Student: A leucine sits on a loop of the target, beside a proline. The target is Streptococcus 50S ribosomal protein L19: MQVEIKNIIQTDKQTETIREVHDCQLGQKNGMAYILYQNTDKERVLLKYKEQELLMVRYSEPRTIMSFQEDRLTAAQIPTPLGLQKLTVETTRLFIQPENQYIAADYVLKQAETEDVFARYQLTISWY

The starting design is a 75-residue minibinder: MSIESKQSSLVARGLARQLMDGSTDPEKALEKIVSYVKEKQPEVYLIEVDKAGNEEGYKELILSIIEDVLNGKYR

Predicted structure:
Amino acid sequence: MQVEIKNIIQTDKQTETIREVHDCQLGQKNGMAYILYQNTDKERVLLKYKEQELLMVRYSEPRTIMSFQEDRLTAAQIPTPLGLQKLTVETTRLFIQPENQYIAADYVLKQAETEDVFARYQLTISWY
Amino acid sequence: MSIESKQSSLVARGLARQLMDGSTDPEKALEKIVSYVKEKQPEVYLIEVDKAGNEEGYKELILSIIEDVLNGKYR
Repeated sequence: MQVEIKNIIQTDKQTETIREVHDCQLGQKNGMAYILYQNTDKERVLLKYKEQELLMVRYSEPRTIMSFQEDRLTAAQIPTPLGLQKLTVETTRLFIQPENQYIAADYVLKQAETEDVFARYQLTISWY
Repeated sequence: MSIESKQSSLVARGLARQLMDGSTDPEKALEKIVSYVKEKQPEVYLIEVDKAGNEEGYKELILSIIEDVLNGKYR
């Protein structure tokens, strides 16, 4: 099995597309399906999903966990050299189509306290 | 660079820009940011210095982030 992870990343000044294709493992546990892969930086990433929820766990130190739920704001914490940053994830579109082996998530990352936008993201996940 | 690392780098640049508060002097910006991390997040400072090998390595990393902010480079 392979997974394609693509993200179109928009800042005020430019748009960048990052596309990765990796070997992956699929599974199901506790009513959630999952996709496990190693990203380009050799970190393990676990994607878990069900009907209307996507969860991403990046096995960094410390771990990053991001939850995506349409019409809800969710929290995340991302470690940086300037400190652990509390973020709000605003998911504007979540489309989960396991029958077509496809997930899309459009989201914005904001600083939790100021609501300043870091970037806008269009994520697609396809496996085959 | 992974998508996850790109997300982290954009968050770091955003916070650096906020802390610089319009400053264009790299040396003053470096001093301001390092003092902020030492004061407000001392455990992060210690971890990041250890990861960079020493304080000089850490400052080089912070300076590279400052330079990205000043040059307006987004990829």

How do they meet?

Tutor: The binder's helices gather around that loop, at the target's Pro81 and Leu82, and its first helix also runs along the target's strands. All structures and binding effects here are computed, not measured. Each step edits the parent sequence, meaning the best design so far.

Student: Is A16L+I33P bad news for binding?

Tutor: Yes, predicted binding suffers badly. Leu16, in the first helix, gains contact with the target's Leu82, but Pro33, in the second, only grazes it where isoleucine rested against it. Proline may also disrupt its helix, though the edits' effects can't be separated.

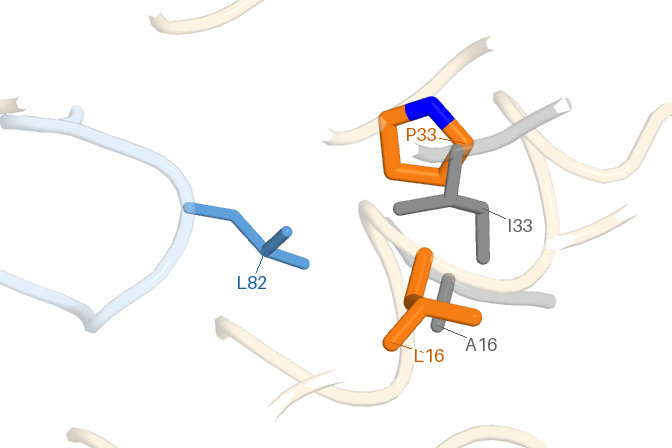
A16L+I33P beside the target's Leu82, with old side chains gray, new ones orange and target residues blue. In every panel, a dashed line is a polar contact in that particular model; the text goes by what most predictions agree on, which may be fewer bonds.

Student: Does binding survive S8A intact?

Tutor: Yes, and it is predicted to improve. In the first helix, Ser8 hydrogen-bonds to the target's Arg58; alanine gives that up and brushes Ile78, Pro79 and Thr80. The binder's Gln7 gains contact with the target's Ile78, and its Gln18 bonds to Asp116. A small, nonpolar, helix-favoring residue probably seats better. S8A joins the parent sequence.

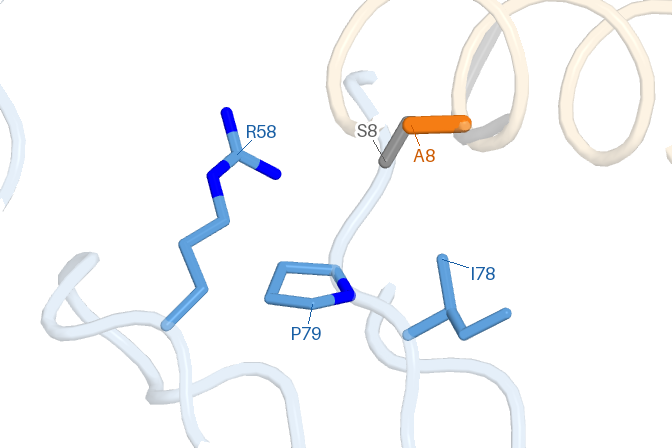
S8A near the target's Arg58, Ile78 and Pro79.

Student: What does A8R do to binding?

Tutor: It impairs predicted binding. Arginine presses more fully against the target's Ile78, Pro79 and Thr80, but brings positive charge near Arg58, and the contacts gained with S8A disappear. Repulsion and bulk are plausible causes.

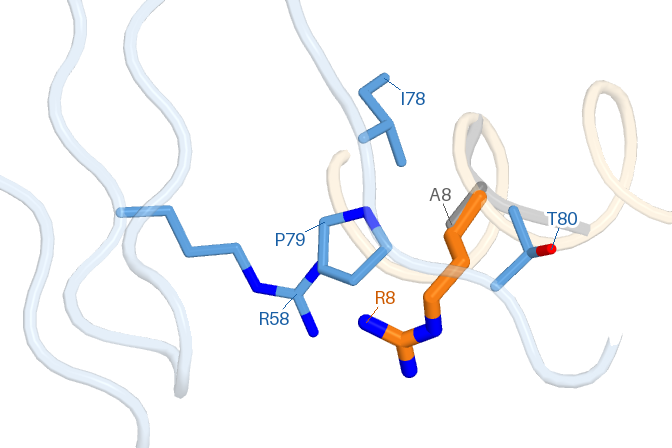
A8R with the target's Arg58, Ile78, Pro79 and Thr80.

Student: With L10V+Q41R, is binding increased, decreased or unchanged?

Tutor: Sharply decreased, in the prediction. Position 10, in the first helix, swaps the target's Thr11 for Phe118. In a binder loop, Arg41 only skims the target, losing glutamine's hydrogen bond to the Leu84 backbone. The binder's Ile62 also leaves the target's Pro81. Either edit could be responsible.

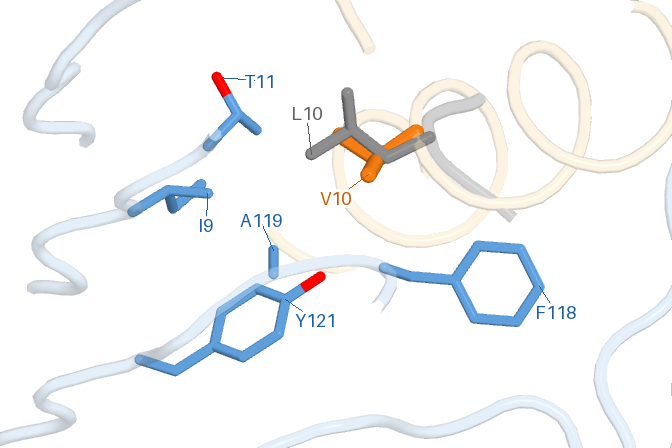
L10V near the target's Thr11 and Phe118.

Student: Does A12E+A16Y outperform the parent sequence?

Tutor: No, it is predicted to underperform. In the first helix, Glu12 reaches beyond the target's Thr80 to Pro81 and Leu82, and Tyr16 leans on Leu82. However, the binder's Val11 loses Thr80 and its Ile33 loses Leu82, so the added bulk may displace existing contacts.

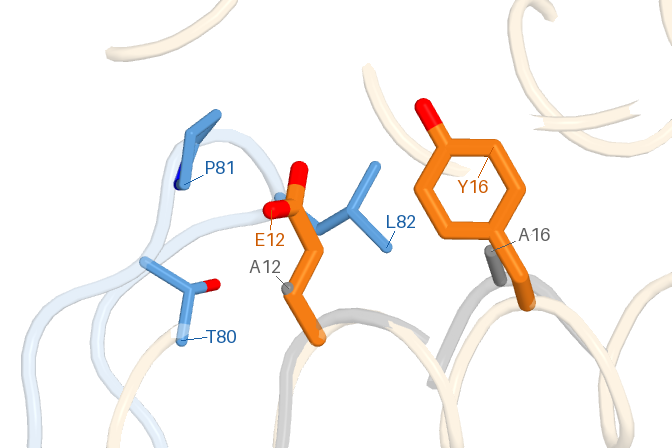
A12E+A16Y with the target's Thr80, Pro81 and Leu82.

Student: Does A16Q strengthen the binder's hold?

Tutor: No, modelled binding gets much weaker. Glutamine meets the target's Leu82 more fully than alanine, while the binder's Ile33 again loses it. This edit stands alone and, with the leucine and tyrosine variants, suggests that position 16 has little spare room.

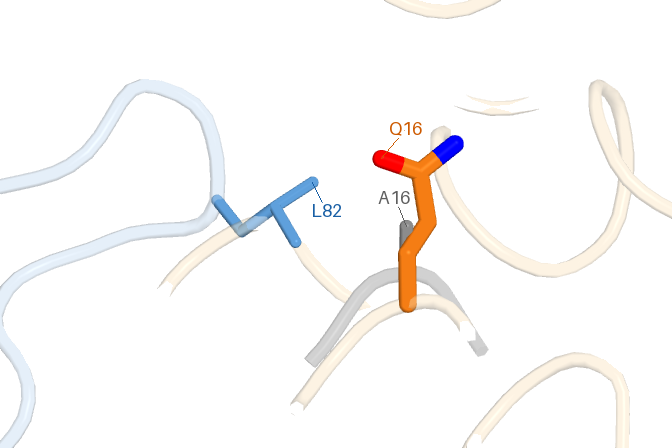
A16Q beside the target's Leu82.

Student: Is Q7F+L10N bad news?

Tutor: Yes, predicted binding suffers. In the first helix, Phe7 keeps glutamine's contacts with the target's Met66, Ile78, Leu109 and Tyr121, but cannot make its hydrogen bond to Tyr107. Asn10 trades the target's Thr11 for Ile9 and a bond to Tyr121. The lost bond may matter, but neither edit is isolated.

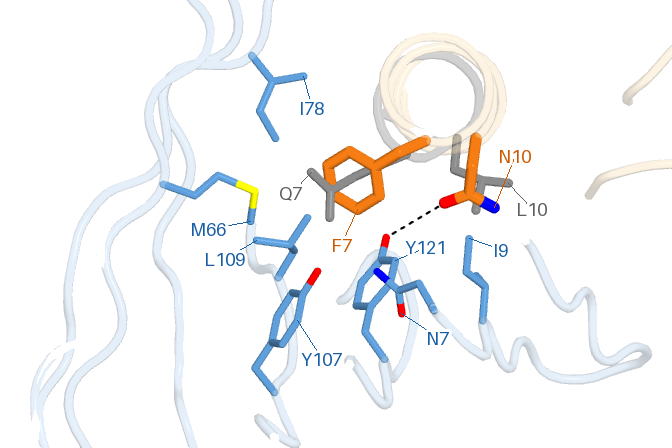
Q7F+L10N among the target's Ile9, Met66, Ile78, Tyr107, Leu109 and Tyr121.

Student: Does binding come through I3H intact?

Tutor: Yes, essentially intact in the model. At the start of the first helix, histidine retains the target's Ile5, Asn7 and Ile18, loses Lys6 and adds a hydrogen bond to Asn7. The backbone bond to the target's Glu20 persists. The exchange seems even, so the parent sequence stays.

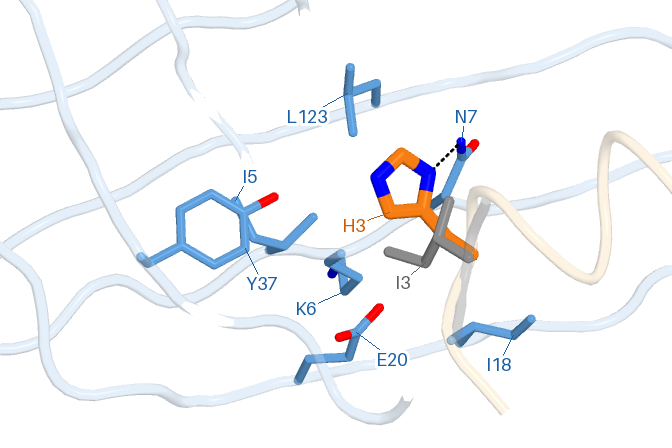
I3H with the target's Ile5, Lys6, Asn7, Ile18 and Glu20.

Student: Explain what S2F does to binding.

Tutor: It greatly impairs predicted binding. Ser2, just before the first helix, touches the target's Asn39 and hydrogen-bonds to Asp41. Phenylalanine moves to Glu20 instead, and the binder's Glu4 and Ser5 lose their bonds to Asn39 and Asp41. The small hydroxyl side chain probably organizes this polar network.

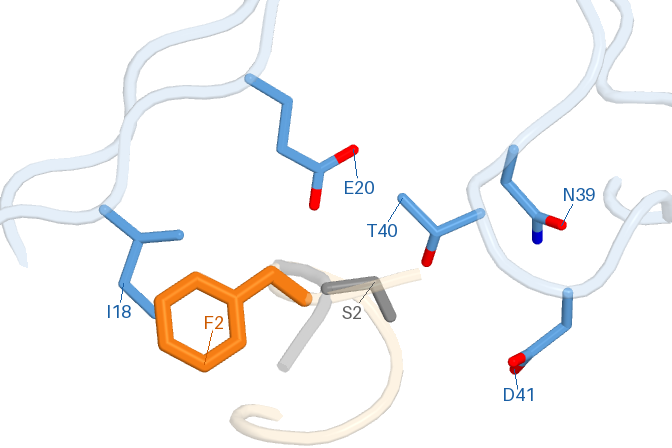
S2F near the target's Glu20, Asn39 and Asp41.

Student: How would you classify the effect of I47N?

Tutor: Predicted binding is about unchanged. Ile47, in the third helix, lies against the target's Glu61, whereas asparagine makes no lasting contact. That contact appears dispensable.

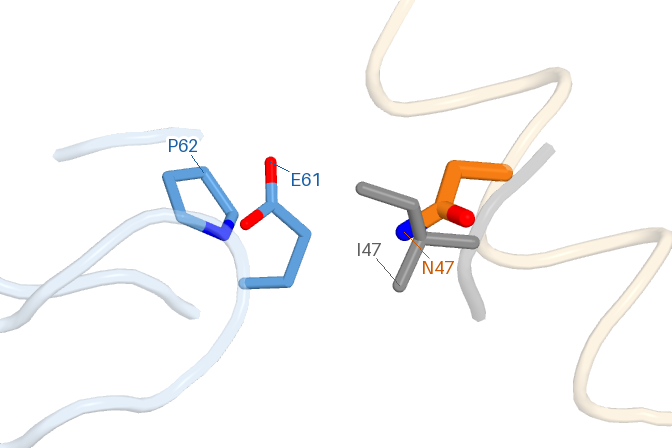
I47N near the target's Glu61 and Pro62.

Student: Does I3A beat the parent sequence?

Tutor: No, they are predicted to perform alike. Alanine sheds the target's Ile5, Lys6 and Asn7, keeping Ile18 and the backbone bond to Glu20, while the binder's Glu4 gains a bond to Tyr37. As with histidine, the backbone may matter more than the side chain.

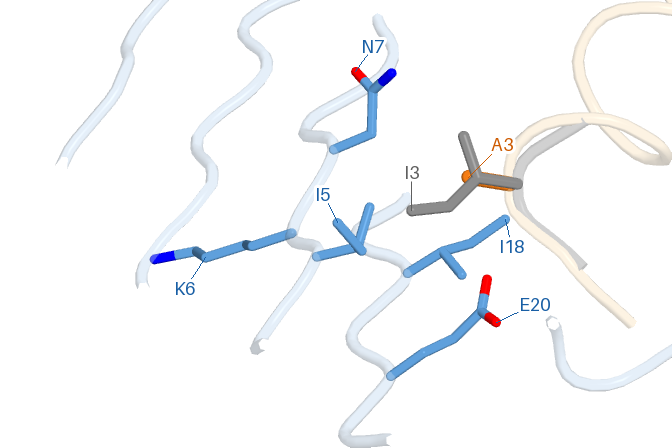
I3A with the target's Ile5, Lys6, Asn7, Ile18 and Glu20.

Student: Does L15V+Q41E tighten the hold on the target?

Tutor: Yes, it strengthens predicted binding. In the first helix, Val15 keeps leucine's contact with the target's Leu82 and adds Gln85. Glu41 stays against the target's Gly83 but loses Leu84 and its backbone bond. These contacts don't clearly explain the gain, and neither edit can take the credit. Both enter the parent sequence.

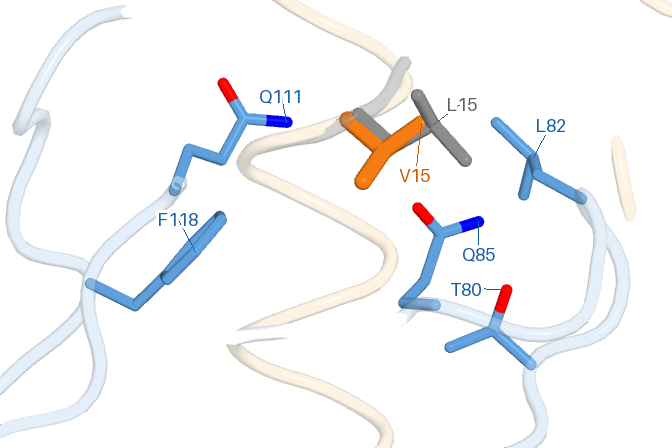
L15V near the target's Leu82 and Gln85.

Student: Is V15I bad news for binding?

Tutor: No, the prediction is neutral. Isoleucine keeps the target's Leu82 and Gln85 and also reaches Phe118, with no evident benefit. Either branched hydrophobic residue seems to fit, and valine stays.

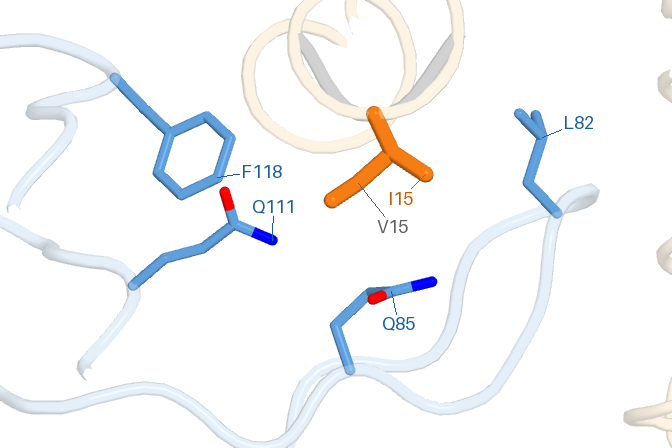
V15I with the target's Leu82, Gln85 and Phe118.

Student: Does binding survive L19F?

Tutor: Yes, it holds about level in the model. Leu19, in the first helix, scarcely reaches the target's Leu82. Phenylalanine settles against it, and the binder's Glu41 gains a bond to the Leu84 backbone. Covering more of Leu82 evidently isn't enough, so the edit isn't kept.

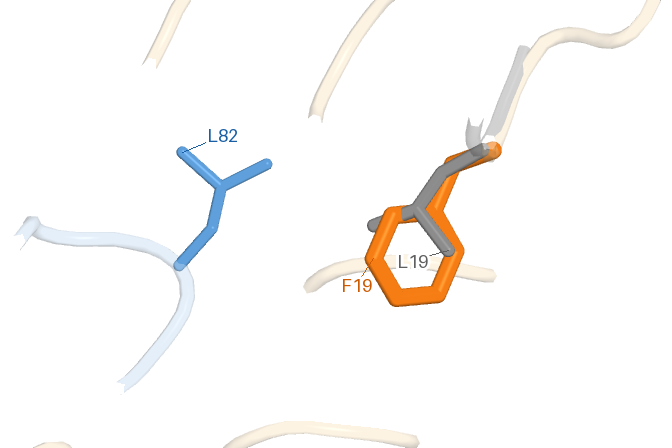
L19F beside the target's Leu82.

Student: What does Q7W do to binding?

Tutor: It severely impairs predicted binding. Tryptophan still hydrogen-bonds to the target's Tyr107, but leaves Ile78 and Leu109 for Met56 and Thr64. The binder's Ser2 also loses its backbone bond to Asp41. Keeping the Tyr107 bond is insufficient, perhaps because the large ring shifts the helix.

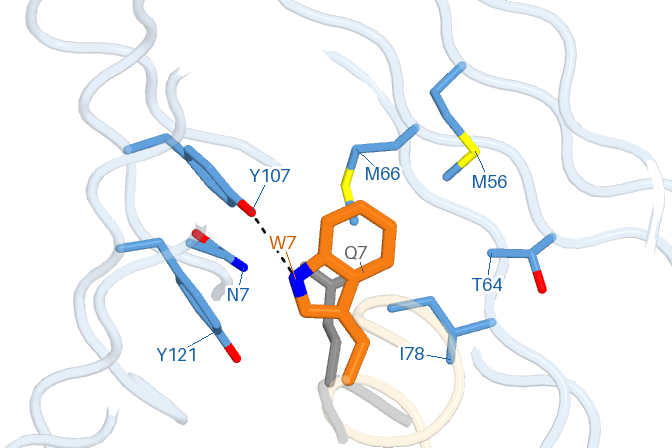
Q7W among the target's Met56, Thr64, Met66, Ile78, Tyr107 and Tyr121.

Student: With A8S+E41N, is binding increased, decreased or unchanged?

Tutor: Decreased, as predicted by the model. Ser8 regains its hydrogen bond to the target's Arg58, while Asn41 loses Gly83 and finds no stable partner. The drop fits the earlier preference for Ala8, though Asn41 may contribute.

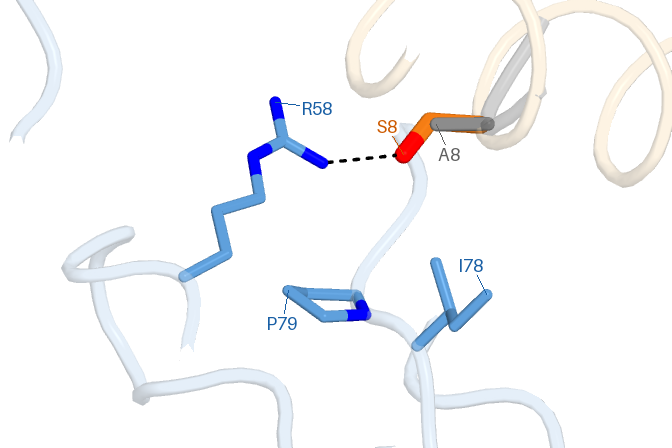
A8S near the target's Arg58, Ile78 and Pro79.

Student: Which design comes out best overall?

Tutor: The one carrying S8A+L15V+Q41E, predicted to bind far better than the start, with a confidently modelled interface: MSIESKQASLVARGVARQLMDGSTDPEKALEKIVSYVKEKEPEVYLIEVDKAGNEEGYKELILSIIEDVLNGKYR

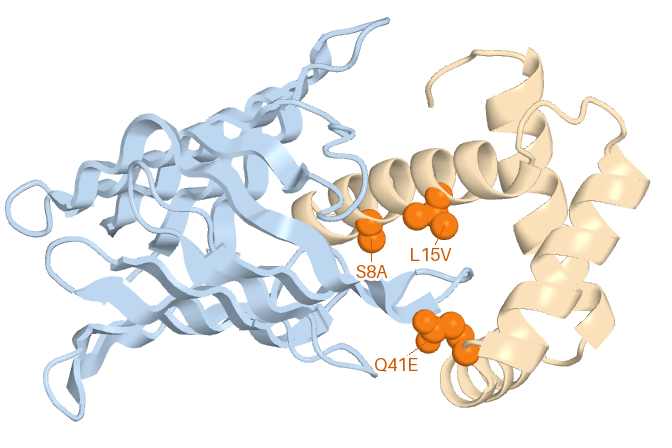
The final complex, with the target pale blue, the binder pale orange and side chains that differ from the start as orange spheres.

Student: So what does this target want from a binder?

Tutor: The predictions favor a hydrophobic cradle for the target's Pro81 and Leu82. The binder's Val15, Ile33, Val37 and Ile62 meet Leu82, while Tyr58, Leu61, Ile62 and Ile65 surround Pro81, although most of these are never varied. Valine or isoleucine suits position 15, with Glu41 as its tested companion.

Along the first helix, they favor a small polar residue at 2 for the target's Asp41, slender glutamine at 7 to reach Tyr107 among hydrophobic neighbors, and alanine at 8 and 16. Positions 3, 19 and 47 tolerate the changes tried. They disfavor aromatic rings at 2 and 7, arginine at 8 near the target's Arg58, and bulk at 16 that costs the binder's Ile33 its contact with Leu82.